The target is an OmpA-like domain-containing protein from Paraburkholderia.

Target sequence: MEFELPFNTTSLSNENLQEIEMAVKDAKKWPPPAIGIQATVTAGAYIGEHDLDVLQKNRGEAVEAYLRKLGIPSENIYVDPVIMTDDFLVKRTDGELAVRQVEIELAPICKGSCQWMCGDPRPKQDEEE

Starting binder: SAEFFFYFRQLFYKPEYDPLFDKLEKMGDEEAIALLAELIKNAPDDRTRHYFKRILIQFGLYLKHQQQ

Every structure and binding effect described here is predicted by computation, not measured.

Problem: Would ordering Tyr7→Trp give me a better binder than I have now?

Solution: Yes, a better one is predicted. In the binder's first helix, Trp7 gives up tyrosine's hydrogen bond to the backbone of target Leu106, but keeps target Ala107, Pro108 and Met117 and reaches Trp30. The larger ring probably covers this hydrophobic patch more fully. This design becomes the reference, the best so far, on which the next step builds.

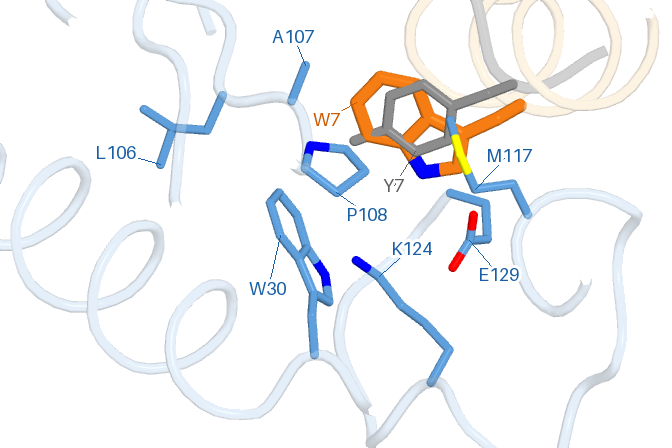
Tyr7→Trp near target Trp30, Pro108 and Met117, with the old side chain gray, the new one orange and target residues blue. Dashes in these pictures mark polar contacts in a single prediction; only those that persist from model to model count as bonds in the text.

Problem: Is Glu3→Asp deleterious to binding?

Solution: Yes, it is predicted to be. The shorter first-helix side chain still hydrogen-bonds to target Ser113 but trades Met117 for Cys118. Farther away, binder Arg54 loses its salt bridge to target Glu2. The reference stays.

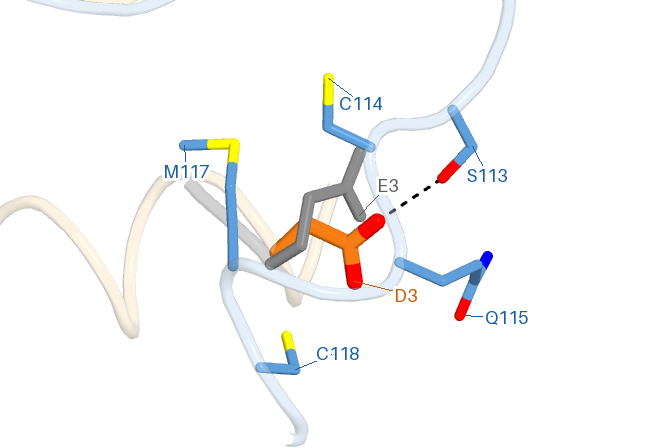
Glu3→Asp near target Ser113, Met117 and Cys118.

Problem: Does Glu3→Tyr tend to improve or spoil binding?

Solution: It spoils predicted binding. The ring lies against target Ser113, Gln115, Met117 and Cys118, but the Ser113 hydrogen bond disappears. Glutamate may suit this spot because it combines that bond with Met117 contact.

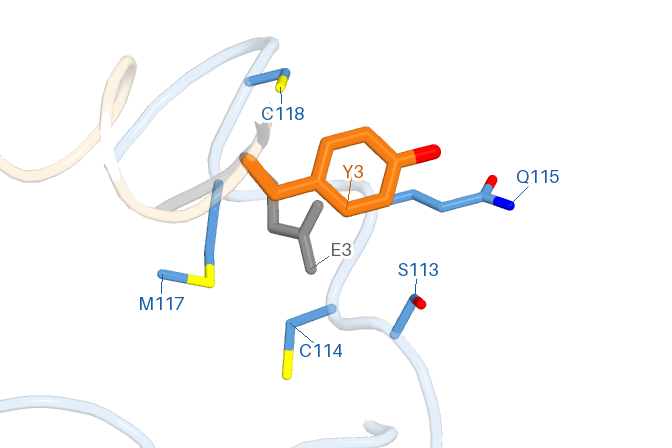
Glu3→Tyr near target Ser113, Gln115 and Met117.

Problem: Is binding worse or better with Arg54→His?

Solution: Far worse, in the model. From the binder's fourth helix, arginine forms salt bridges with target Glu2, Glu103 and Glu105. Histidine, shorter and mostly uncharged, only grazes the surface, probably leaving this acidic patch without a partner.

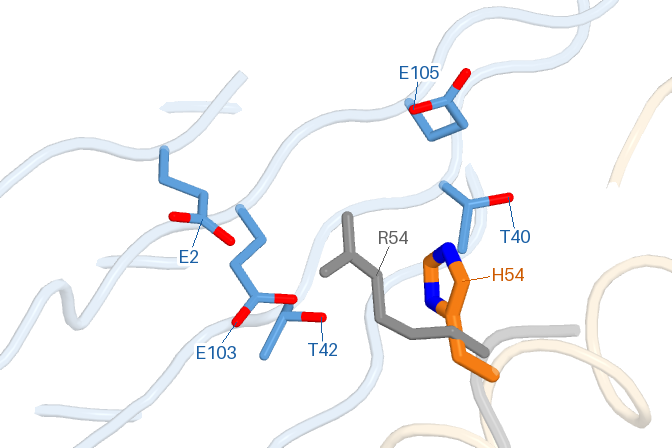
Arg54→His near target Glu2, Glu103 and Glu105.

Problem: In what direction, if any, would Trp7→Ile/Leu11→Tyr/Arg54→Thr move binding?

Solution: Sharply downward, by prediction. Tyr11, in the first helix, gains target Met117 and Lys124, but Ile7 retains only Met117, Thr54 makes no lasting contact, and the binder shifts. The mutations' separate effects are unknown.

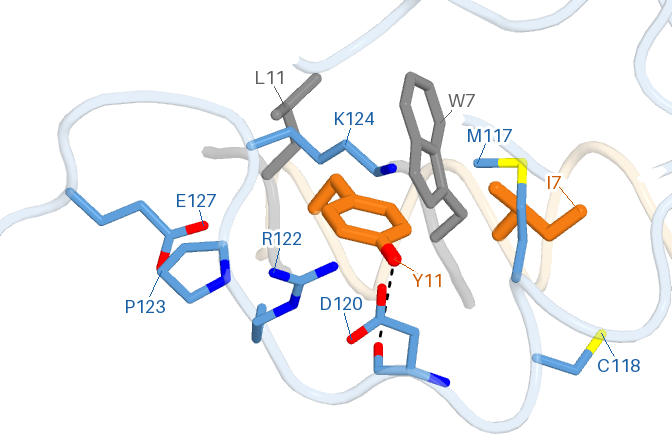
Trp7→Ile and Leu11→Tyr near target Met117 and Lys124.

Problem: I'm deciding whether to order Phe8→Arg/Leu11→Lys/Gln58→Thr. Does it bind better or worse than the reference?

Solution: Better, the model predicts. Where Phe8 had no stable contact, Arg8 makes a salt bridge from the first helix to target Glu105. Lys11 stays clear of the target, and fourth-helix Thr58 touches target Thr40 and Glu105 as glutamine did. The added charge pair is a plausible cause, though it is not tested alone. All three mutations enter the reference.

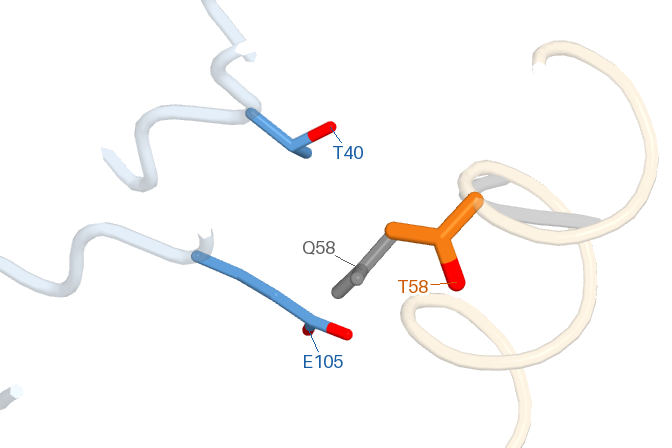
Gln58→Thr near target Thr40 and Glu105.

Problem: Would ordering Glu3→Tyr/Phe6→Thr/Asp46→Lys give me a better binder?

Solution: No, a much worse one is expected. Tyr3 loses target Ser113 and Met117, and first-helix Thr6 touches target Trp116 instead of Cys118. In the fourth helix, Lys46 removes a like-charge pairing with target Asp87 but forfeits the hydrogen bond to Thr85. Any electrostatic benefit appears outweighed.

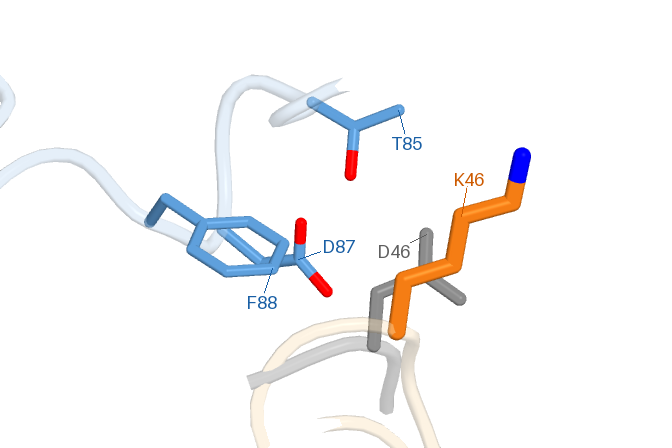
Asp46→Lys near target Thr85, Asp87 and Phe88.

Problem: Is Phe6→Met/Arg8→Lys/Arg54→Lys deleterious to binding?

Solution: No, it is computed to be about neutral. Met6 still rests on target Cys118, Lys8 still pairs with Glu105, and Lys54 keeps the Glu103 bridge while losing the one to Glu105. Conserving charge and hydrophobic character seems enough here. The reference is unchanged.

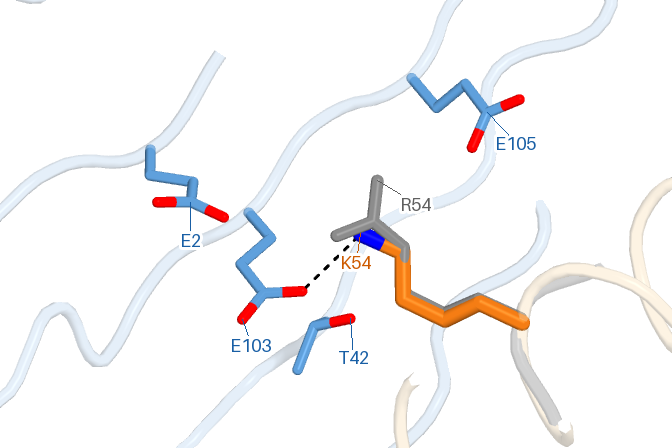
Arg54→Lys near target Glu103 and Glu105.

Problem: Could you tell me whether Trp7→Glu tends to improve or spoil binding?

Solution: The prediction is that it spoils it. Glutamate keeps target Met117 but loses Trp30, Ala107 and Pro108, a nonpolar surface poorly suited to a carboxylate. A new salt bridge from binder Lys11 to target Glu105 apparently cannot compensate.

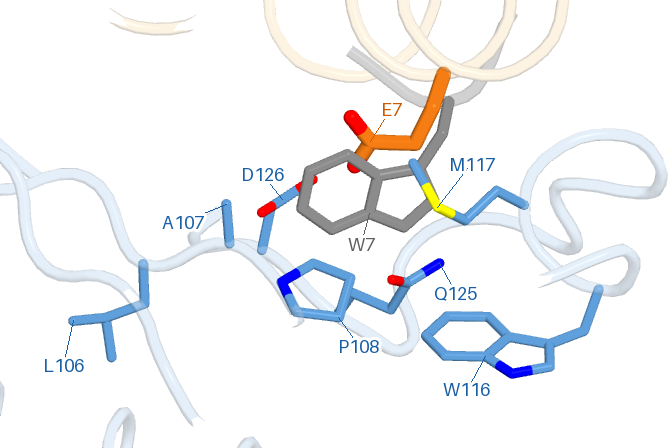
Trp7→Glu near target Ala107, Pro108 and Met117.

Problem: Is binding worse or better with Asp45→Leu/Arg47→Leu/Arg54→Tyr?

Solution: Much worse, as modelled. Leu45, in a loop, and Leu47, in the fourth helix, remove like-charge pairings with target Asp87 and Arg100, respectively. But Tyr54 cannot replace arginine's salt bridges, the binder moves, and Trp7 loses target Trp30.

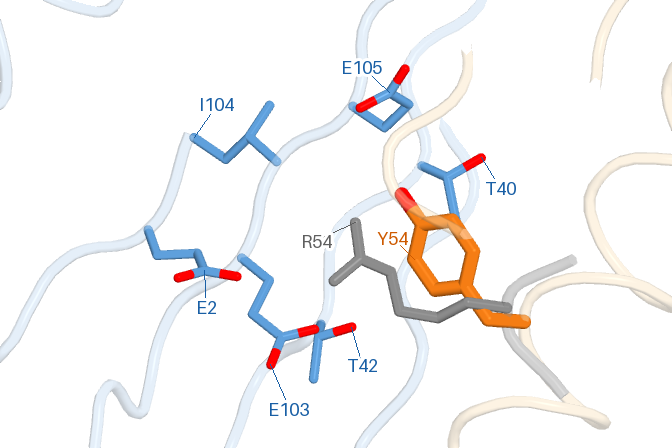
Arg54→Tyr near target Thr40, Glu103 and Glu105.

Problem: In what direction, if any, would Trp7→Tyr move binding?

Solution: Downward, the model says. The original residue holds target Pro108 and Met117 but misses Trp30 and Ala107, suggesting again that ring size matters.

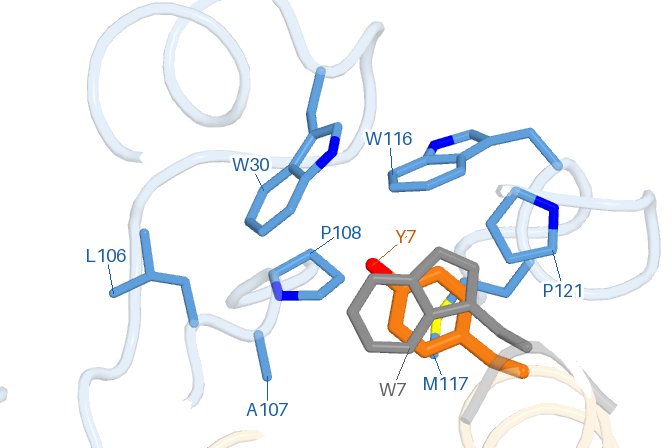
Trp7→Tyr near target Trp30, Ala107, Pro108 and Met117.

Problem: I'm considering Tyr62→His. Does it bind better or worse than the reference?

Solution: Worse; predicted binding drops. From the fourth helix, Tyr62 lies against target Cys110 and Met117 and hydrogen-bonds to the Cys114 backbone. Histidine sustains none of this, perhaps for lack of reach.

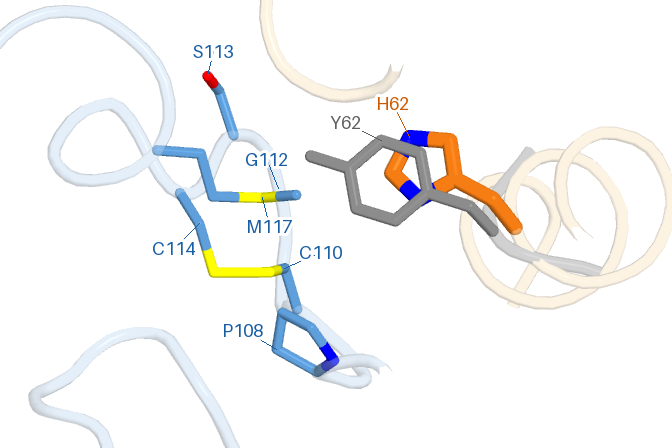
Tyr62→His near target Cys110, Cys114 and Met117.

Problem: Would ordering Gln10→Arg give me a better binder?

Solution: Yes, according to the prediction. Gln10, in the first helix, had no persistent contact. Arg10 lies against target Pro121, and binder Phe6 gains target Gly119. This added packing may outweigh the like charge of nearby target Arg122. Arg10 joins the reference.

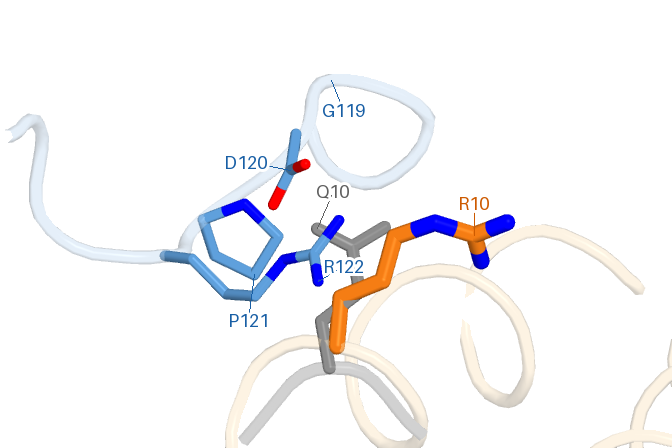
Gln10→Arg near target Gly119, Pro121 and Arg122.

Problem: With Arg10 present, is Trp7→Tyr deleterious to binding?

Solution: Yes, severely so in the model. Trp7 now also touches target Pro121, whereas tyrosine leaves the whole patch and only brushes Arg122. The binder shifts, and its Glu3 and Phe6 lose contacts too, suggesting that tryptophan anchors the first helix.

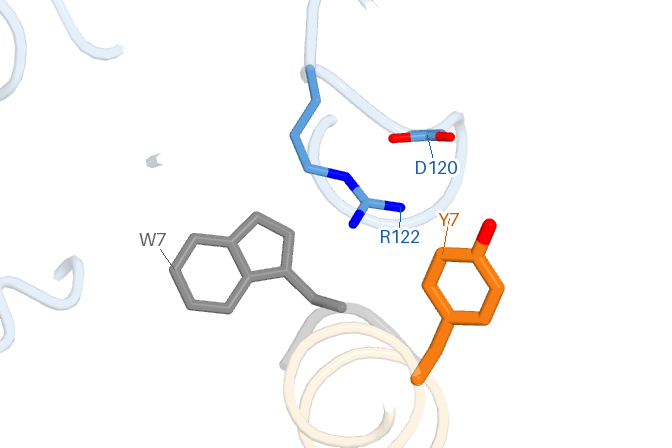
Trp7→Tyr near target Asp120 and Arg122, with the old binder overlaid on the new pose.

Problem: Does Arg54→Tyr on its own tend to improve or spoil binding?

Solution: It spoils predicted binding badly. Tyrosine touches target Thr40 and Glu105, but the salt bridges to Glu103 and Glu105 are gone. Only lysine has appeared at this position in a variant that holds level, so positive charge is probably what counts.

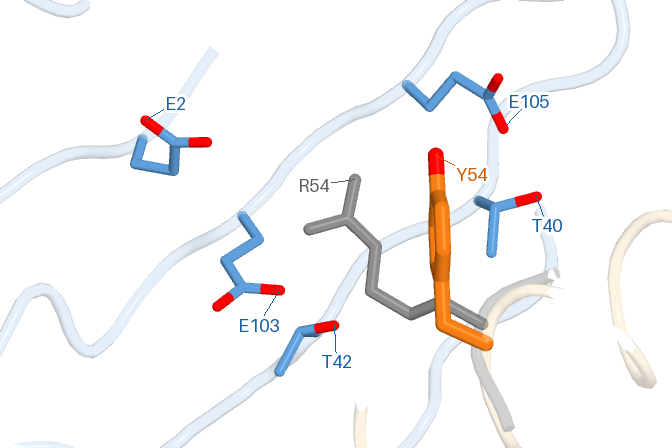
Arg54→Tyr near target Thr40, Glu103 and Glu105.

Problem: Is binding worse or better with Tyr62→His in the current reference?

Solution: Worse, by prediction. Histidine keeps target Met117 this time, but again loses Cys110, and binder Gln66 again stops packing against target Gly112. The reference's Tyr62 now lacks its Cys114 hydrogen bond, so packing is the likelier explanation.

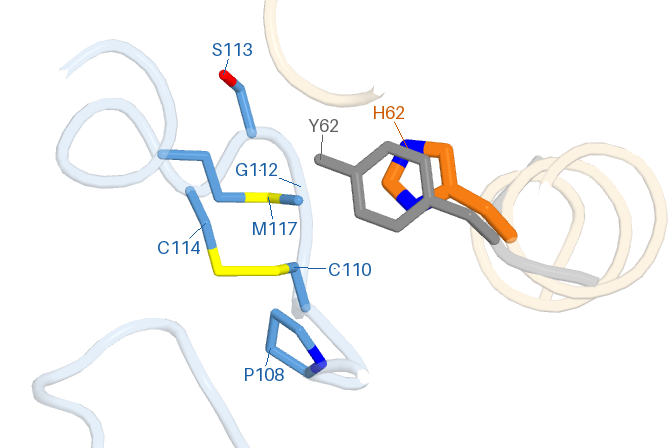
Tyr62→His near target Cys110, Gly112 and Met117.

Problem: In what direction, if any, would Trp7→Leu/Phe12→His/His50→Tyr move binding?

Solution: Steeply downward, as computed. Fourth-helix Tyr50 keeps histidine's contacts with target Thr42, Phe88 and Glu103, adding Val82 and a hydrogen bond to Thr42. However, Leu7 leaves the hydrophobic patch for target Cys118, His12 in the loop loses target Glu105, and the binder is displaced. Whether Tyr50 would help alone remains open.

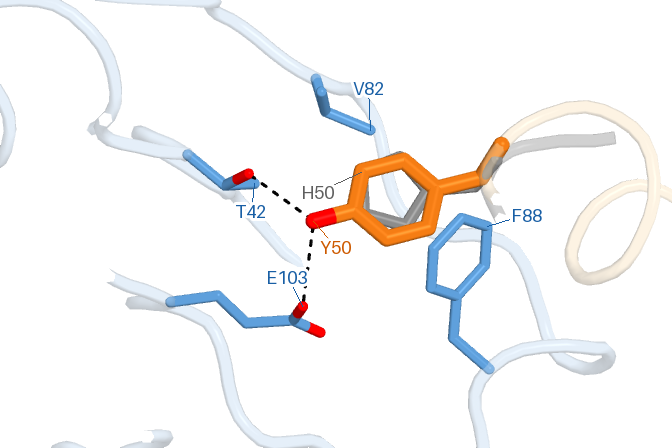
His50→Tyr near target Thr42, Val82, Phe88 and Glu103.

The best design overall carries Tyr7→Trp/Phe8→Arg/Gln10→Arg/Leu11→Lys/Gln58→Thr. It is predicted to bind far better than the starting binder, with a confidently modelled interface.

Final binder: SAEFFFWRRRKFYKPEYDPLFDKLEKMGDEEAIALLAELIKNAPDDRTRHYFKRILITFGLYLKHQQQ

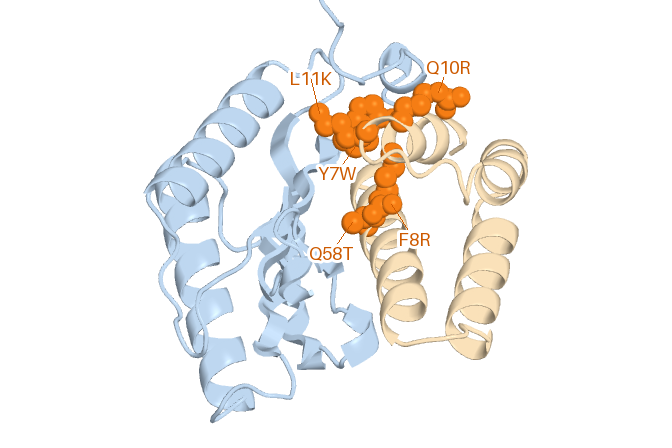
The final complex, with the target pale blue, the binder pale orange and the side chains that differ from the start as orange spheres.

The predictions favor a binder that serves two main regions. The target's hydrophobic patch of Trp30, Ala107, Pro108, Met117 and Pro121 is best met by tryptophan at binder position 7. Around it, they favor Glu3 for target Ser113 and Met117, Arg10 for Pro121, and Tyr62 for Cys110 and Met117. The target's acidic Glu103 and Glu105 call for a long, positive side chain at binder position 54, and probably another at 8.

Less firmly established are a hydrophobic residue at binder position 6 against target Cys118, and the binder's hydrogen bonds from Asp46 to target Thr85 and His50 to target Glu103. The predictions argue against shrinking or charging Trp7, removing the charge at 54, putting histidine at 62, or replacing Glu3 with aspartate or tyrosine.